A leucine on a helix of the target, a RidA family protein from Actinomycetes, sat at the heart of this site, with greasy nanobody side chains gathered around it. The structures and binding effects described here were all computed, not measured.

Target sequence: MPRRESIDLDGFAHANPIPAASRIGSLLFSGVLTGRDAATGSMPATLDEQCVAVFARVRELMQAAGGSTDHIAKMTFWLADYRDRTALNREWLAMFPDPASRPARQAMAASLDGGCLIQCDLVAVMDDAGGAGPASP

Starting nanobody: EVQLVESGGGLVQAGGSLRLFCAASGFTIGDYPIAWLRQAPGKRREWVALILPDGVTKYADSVKDRFTISRDNAKNTVSLQMNSLKPEDTAIYFCARIDSDLRTLWGQGTQVTVSS

Predicted complex (target, then binder):
């Protein structure tokens, strides 16, 4: 088993030269996550739709890594309009409703291509793979 | 004047039920995320439940399947139905509005006491 493992999302593992995330031991670092449809390349038109899609991708990535959103330690967001945070904050609260158990968060303005209004990445601390296996009954 | 007022607290026997209410004045409650939190003596305030403007609800694991958060837009209230109450549910219960900047408006709290 290689020291560094690439994690890919459905439909692109063998064709994608950049994985959705990289994991070494318990540390997982995502690549850039957007609301773009991976099969068609379509970007939803609105920030509301893109935020829904980005957070859905976050859940998919964590499931593909064998964890959950509880493993996320930090998220960084890039926004085309930094002042337009309502949709981001609603998805954030839905995913992290417990104020005592939220990832660290940073958001900043950025010039984004191709109709992208929001993108993010994340850092997660995963369970030990040896400890995650089925225990003896 | 913008405020939240909790009501419905009291003393109940273990296994019993209570319904808490959170009434908003000065704003439309359905426009904001509304949460219930609780604080037991000597402990930190802990989150209990959340309802979002679109109706999505979330619950802490400790109360899931026993508590139900709901909203009545006509009465401008959020409620927390608490079933199968346990002594460890004893706490002051607060409702909170979370604004778009993630700042929190708190109510004064209502005491719930569950006797064994």
């Amino acid at each position: 088993m290689p020291r560094r493992e690439s994690i890919d999302l459905d439909g692109f593992a063998h064709a994608n030269p950049i994985p959705a995330a990289s994991r070494i031991g318990s540390l997982l670092f995502s690549g850039v996550l957007t609301g773009r449809d991976a099969a068609t390349g379509s970007m939803p038109a609105t920030l509301d739709e893109q935020c829904v899609a980005v957070f859905a991708r976050v859940r998919e990535l964590m499931q593909a890594a064998g964890g959950s959103t509880d493993h996320i330690a930090k998220m960084t967001f890039w926004l085309a309009d930094y002042r337009d945070r309502t949709a981001l904050n609603r998805e954030w609260l839905a995913m992290f409703p417990d104020p005592a158990s939220r990832p660290a968060r940073q958001a900043m303005a950025a010039s984004l291509d191709g109709g992208c209004l929001i993108q993010c990445d994340l850092v997660a601390v995963m369970d030990d793979a040896g400890g995650a296996g089925p225990a003896s009954p | 004047e913008v405020q939240l007022v909790e009501s419905g607290g009291g003393l109940v026997q273990a296994g019993g039920s209570l319904r808490l209410f959170c009434a908003a004045s000065g704003f439309t409650i359905g426009d904001y995320p509304i949460a219930w939190l609780r604080q037991a003596p000597g402990k930190r305030r802990e989150w209990v439940a959340l309802i979002l403007p679109d109706g999505v609800t979330k619950y802490a694991d400790s109360v899931k399947d026993r508590f139900t958060i709901s909203r009545d837009n006509a009465k401008n209230t959020v409620s927390l139905q608490m079933n199968s109450l346990k002594p460890e549910d004893t706490a002051i219960y607060f409702c909170a509005r979370i604004d778009s900047d993630l700042r929190t408006l708190w109510g004064q709290g209502t005491q719930v006491t569950v006797s064994s």

Numbering runs sequentially along each chain, not by an antibody scheme. That leucine was the target's L93, and the nanobody's P33, L50, I98 and L102 all rested on it. The nanobody's framework residue W47 lay against the neighboring target loop, P97 to P99. Each step mutated the incumbent, the best design so far. Mutations always refer to the nanobody, and the residues they touched belong to the target.

## Step 1: L50N and K58E

In CDR2, L50 had packed against L93 and P97, and K58 against A94 and P97. Predicted binding was sharply reduced, and the variant had no reliable pose. A polar asparagine may have suited this nonpolar patch poorly, though the charge reversal at 58 could also have been responsible.

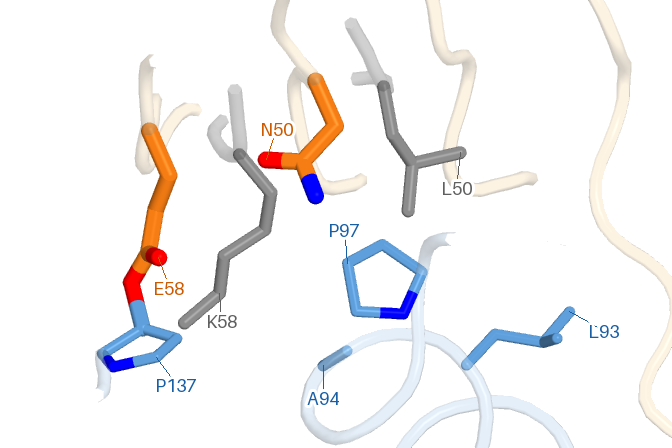
K58E and L50N near L93, A94 and P97, with old side chains in gray, new ones in orange and target residues in blue. Each close-up shows one of several predicted models, with close polar atoms joined by dashes; only those that persist from model to model count as bonds in the text.

## Step 2: P53R and S100R

P53 in CDR2 had no lasting contact, while S100 in CDR3 made a backbone hydrogen bond to N89. The pair was predicted to be very damaging, leaving the docking uncertain. Arginine might have crowded the helix, or losing the proline might have loosened CDR2.

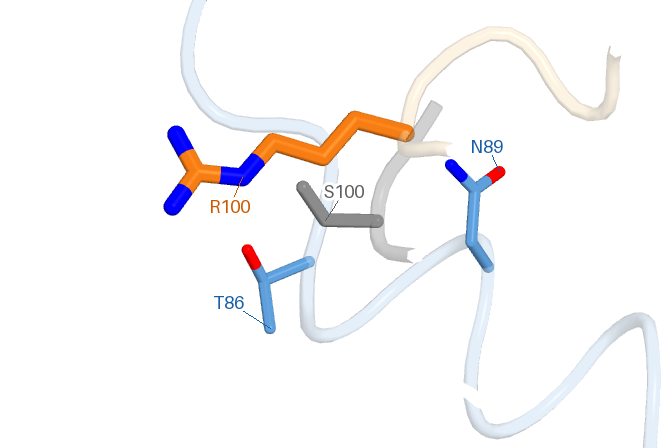
S100R beside the target's T86 and N89.

## Step 3: L50I and L102T

Both leucines had touched L93, with L50 also reaching P97 and L102 reaching N89. Computed binding went far down, and no convincing complex emerged. Both replacements branch close to the backbone, which may have spoiled the fit around L93.

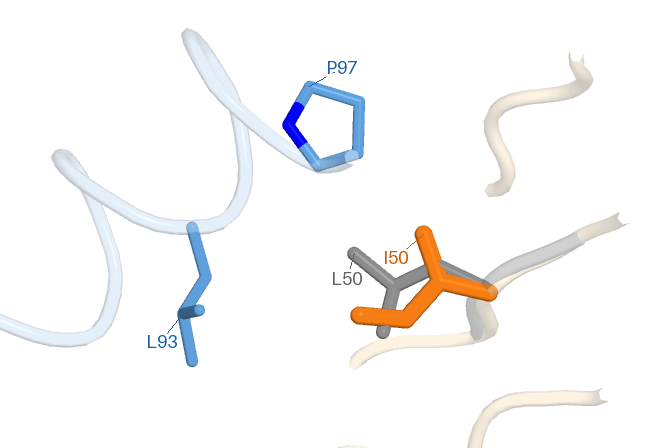
L50I near the target's L93 and P97, overlaid on the incumbent's pose.

## Step 4: P33A and R103K

P33 in CDR1 had leaned on L93, and R103 in CDR3 had no consistent partner. Predicted binding was improved, and this variant became the incumbent.

A33 only grazed L93, and K103 made no regular contact either. Elsewhere, L52 gained packing against L93, and S100 against T86. Removing the proline ring perhaps let the loops settle closer to the helix, but neither mutation was tested alone.

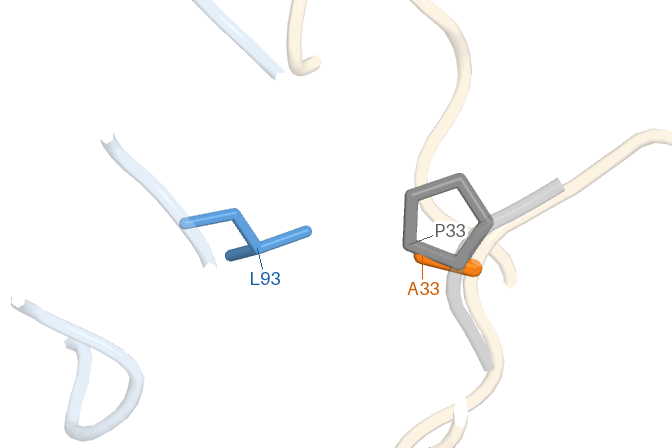
P33A next to the target's L93.

## Step 5: V56E and D101S

V56 in CDR2 had no stable contact, and D101 in CDR3 merely brushed N89. The combination was predicted to be severely harmful, with no dependable pose. Such thin contacts did not explain so large a loss.

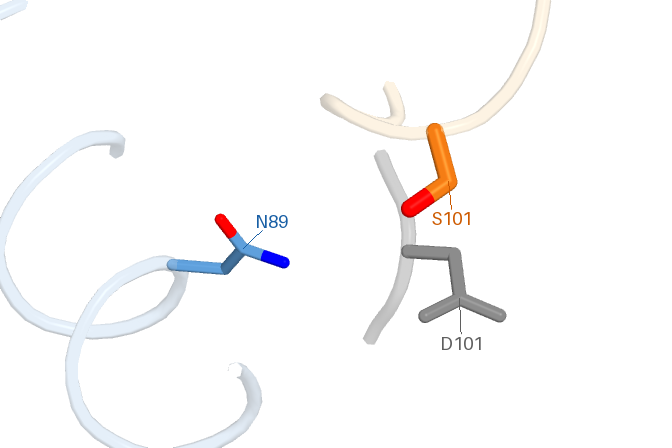
D101S beside the target's N89.

## Step 6: L52F and D101S

L52 had rested on L93 and A94, with D101 at the fringe of N89. Computed binding fell steeply, and the nanobody could not be placed with confidence. D101S was common to this step and the previous one, raising the possibility that the aspartate helped shape CDR3.

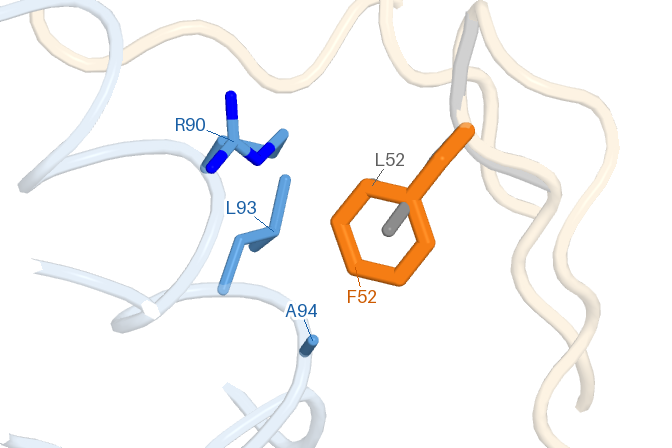
L52F near the target's R90, L93 and A94, overlaid on the incumbent's pose.

## Step 7: I98K and L102V

In CDR3, I98 had packed against L93, and L102 against N89. These mutations were predicted to be highly damaging, and the pose became uncertain. Lysine brought a charge to a greasy contact and valine shortened the loop's reach, so either could have been costly.

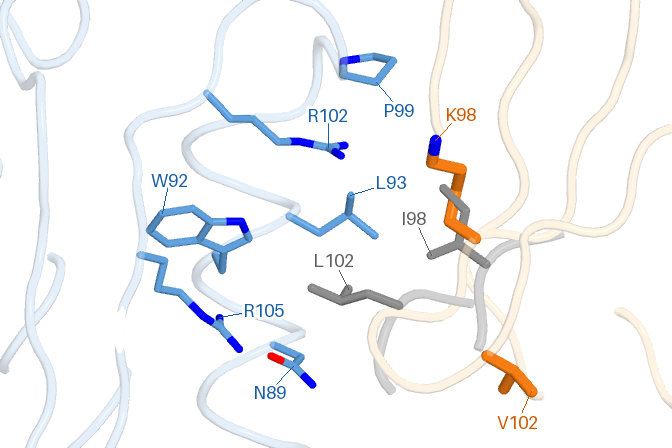
I98K and L102V near the target's N89, W92 and L93, overlaid on the incumbent's pose.

## Step 8: L50P and I98A

L50 and I98 had both pressed on L93, and L50 on P97 as well. Predicted binding was greatly reduced, without a trustworthy docking. The variant probably left too little hydrophobic cover for L93, and proline may also have distorted the start of CDR2.

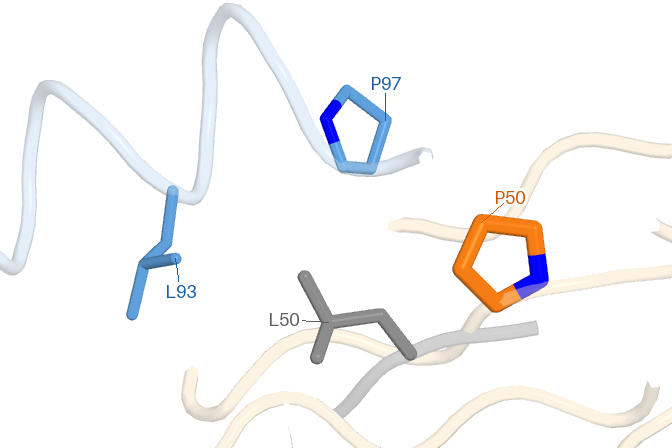
L50P near the target's L93 and P97.

## Step 9: V56T and D101A

V56 had lacked a regular partner, and D101 had only skimmed N89. Computed binding went down, so the incumbent stayed.

The complex still held together, with T56 making no lasting contact and A101 skimming N89 as before. The contacts offered no explanation, although a structural role for the aspartate would fit.

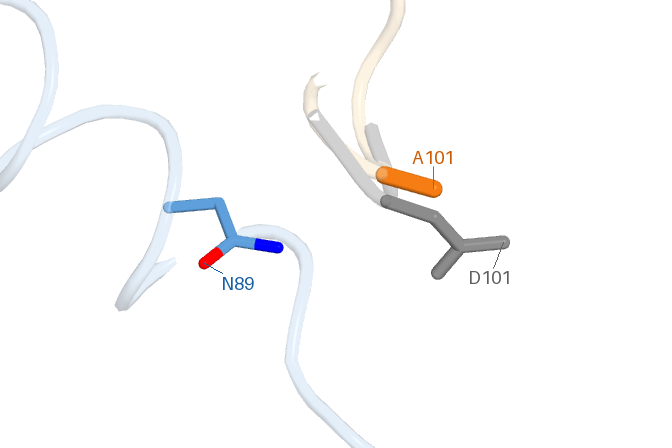
D101A beside the target's N89.

## Step 10: A33R and L102H

A33 had lightly touched L93, while L102 lay against N89. The change was predicted to be very harmful, and no clear pose remained. Arginine may have been too large for a spot that had held only compact residues, and histidine may have been a poor stand-in for leucine.

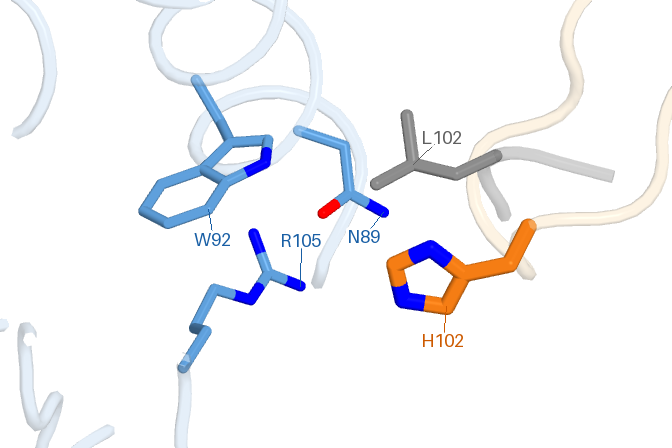
L102H near the target's N89, W92 and R105, overlaid on the incumbent's pose.

## Step 11: K58N and S100L

K58 had lain along A94 and P97, and S100 had packed against T86 while keeping its backbone bond to N89. Computed binding dropped a long way, leaving the placement in doubt. Asparagine lacks lysine's long hydrocarbon stem, and leucine, like arginine earlier, might have been too bulky at 100.

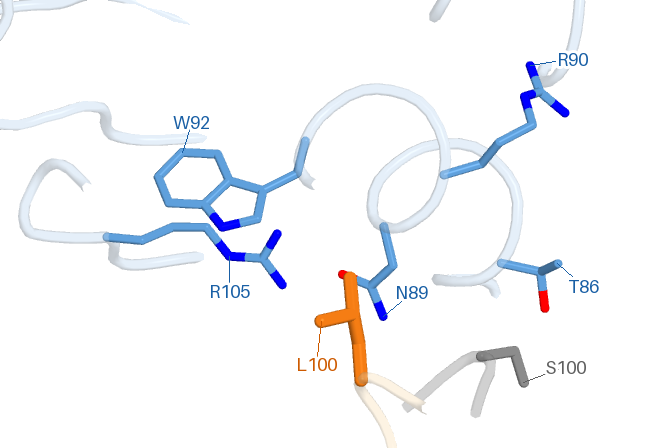
S100L near the target's T86, N89 and R90, overlaid on the incumbent's pose.

## Step 12: L50R and L52F

These CDR2 leucines had shared L93, with L50 extending to P97 and L52 to A94. Predicted binding was heavily reduced, and there was no credible complex. A long, charged arginine on that nonpolar surface was a plausible cause, though this pairing could not separate it from the phenylalanine.

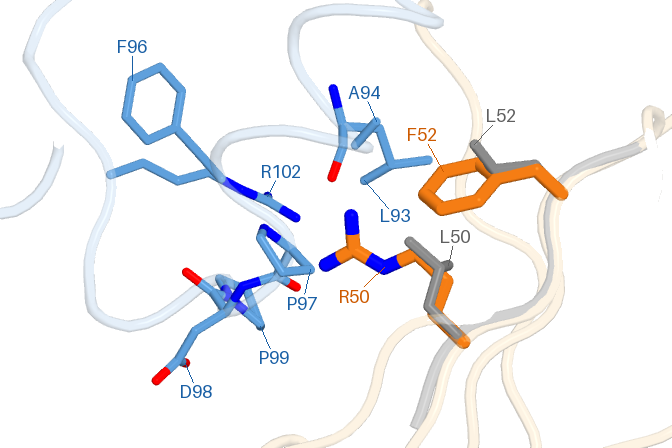
L50R and L52F near the target's L93, A94 and P97, overlaid on the incumbent's pose.

## Step 13: K58N and I98A

K58 had covered A94 and P97, and I98 had met L93. Together the mutations were predicted to be strongly damaging, and the docking was unresolved. Both shortened a packing side chain, which likely thinned the interface.

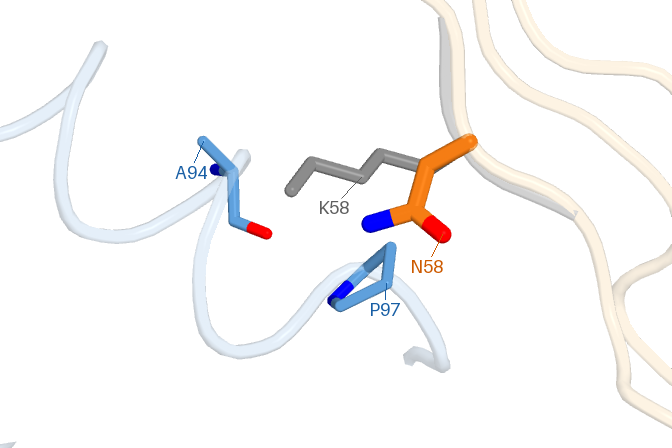
K58N near the target's A94 and P97, overlaid on the incumbent's pose.

## Step 14: V56T and K58N

V56 had made no sustained contact, whereas K58 rested on A94 and P97. Down went computed binding, by a wide margin, and no firm pose was found. Because the complex had survived V56T in step 9, suspicion fell mainly on the loss of lysine's reach.

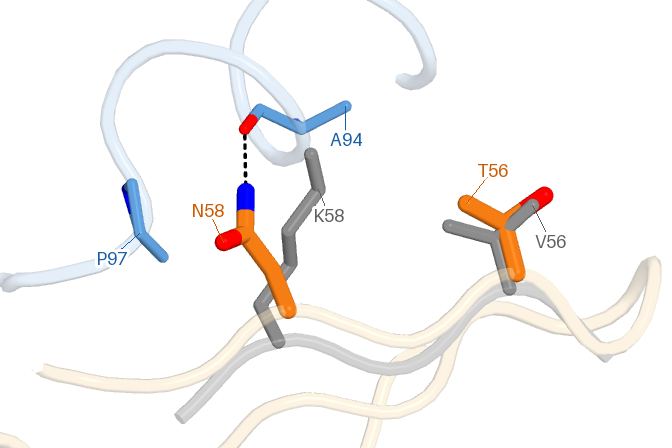
K58N and V56T with the target's A94 and P97.

## Step 15: L52F and V56E

L52 had sat against L93 and A94, and V56 had no fixed partner. The pair was predicted to be advantageous, and it was carried forward in a new incumbent.

F52 kept the leucine's contacts and added packing against R90. E56 formed a salt bridge with that arginine, as did the nanobody's unchanged D54, while L50 and K58 let go of P97. An aromatic ring can lie along an arginine as carboxylates meet its charged tip, which probably outweighed the lost packing.

Neither mutation could claim the gain alone. Both had appeared in variants with much lower predicted binding, so either they needed each other or their earlier companions, D101S and L50R, had done the harm.

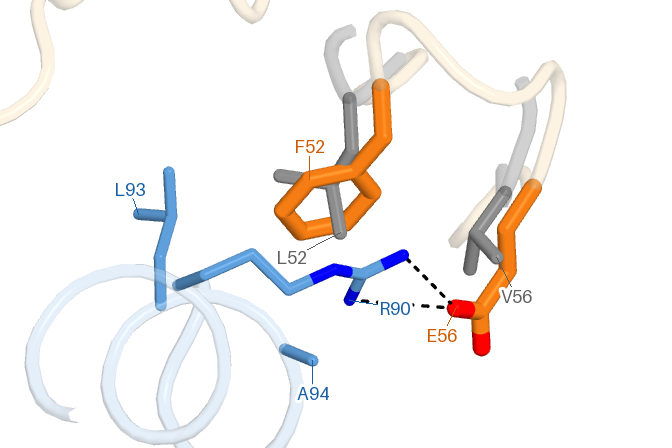
L52F and V56E with the target's R90, L93 and A94.

## Step 16: F52E and S100Q

F52 had spanned R90, L93 and A94, while S100 met T86 and N89. Predicted binding was drastically reduced, with no settled pose. Glutamate could complement R90 in principle, but it probably could not replace the ring's nonpolar packing. Glutamine also added bulk at 100.

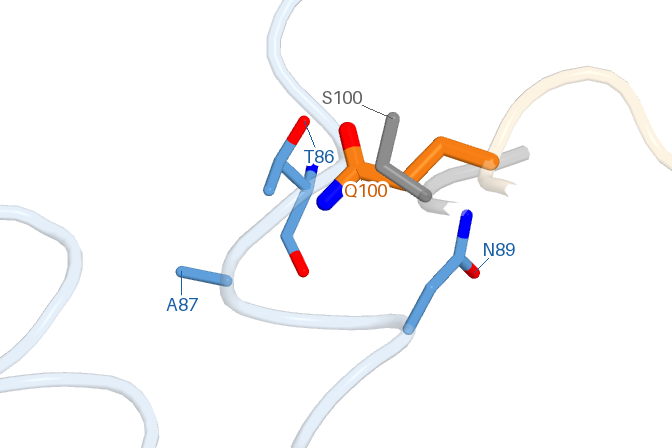
S100Q near the target's T86, A87 and N89, overlaid on the incumbent's pose.

## Step 17: K58E and D101L

K58 had still packed against A94, and D101 had just reached N89. These swaps were predicted to be seriously harmful, and the binding mode was unclear. Glutamate at 58 may have put too much negative charge near the nanobody's D54 and E56, while leucine removed any support the aspartate gave CDR3.

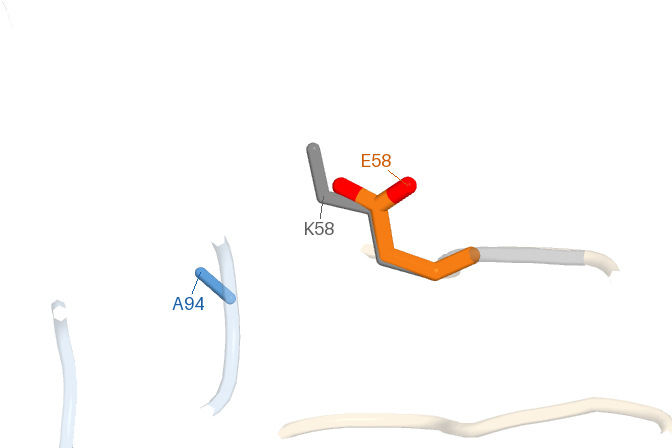
K58E beside the target's A94, overlaid on the incumbent's pose.

## Step 18: F52S and S100T

F52 had covered R90, L93 and A94, and S100 had nestled against T86 with its backbone bonded to N89. Computed binding plunged, and no reliable arrangement appeared. Serine gave up nearly all of the ring's surface, a likely cause, though even threonine's extra methyl at 100 could not be cleared of blame.

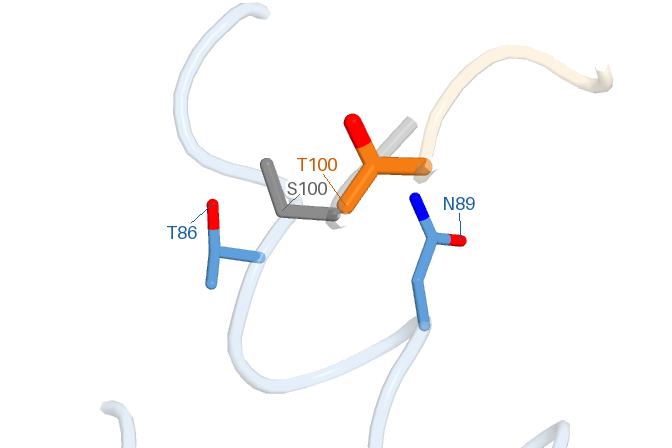
S100T near the target's T86 and N89, overlaid on the incumbent's pose.

## What this target wanted

The best design came from step 15 and carried P33A, L52F, V56E and R103K. Its predicted binding was greatly improved over the start, with moderate confidence in the modelled interface.

Final nanobody: EVQLVESGGGLVQAGGSLRLFCAASGFTIGDYAIAWLRQAPGKRREWVALIFPDGETKYADSVKDRFTISRDNAKNTVSLQMNSLKPEDTAIYFCARIDSDLKTLWGQGTQVTVSS

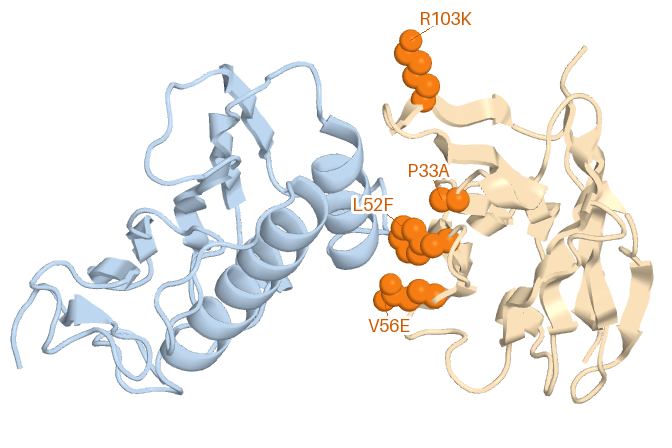
The whole final complex, with the target in pale blue, the nanobody in pale orange and the side chains that differ from the start as orange spheres.

The predictions favored a hydrophobic cradle for the target's L93, built from the nanobody's L50, F52, I98 and L102. Beside it, the target's R90 was best served by an aromatic ring at 52 and acidic side chains at 54 and 56. A long lysine at 58 covered A94, and a small serine at 100 fitted against T86 with its backbone bonded to N89. Framework residues L37 and W47 met the target's loop from P97 to P99.

Since mutations always came in pairs, the preferences at single positions remained inferences. On that footing, the predictions favored a small residue at 33 and keeping D101 despite its faint contact. They argued against adding bulk at 100, replacing the lysine at 58, and putting shorter, polar or charged side chains into the cradle around L93.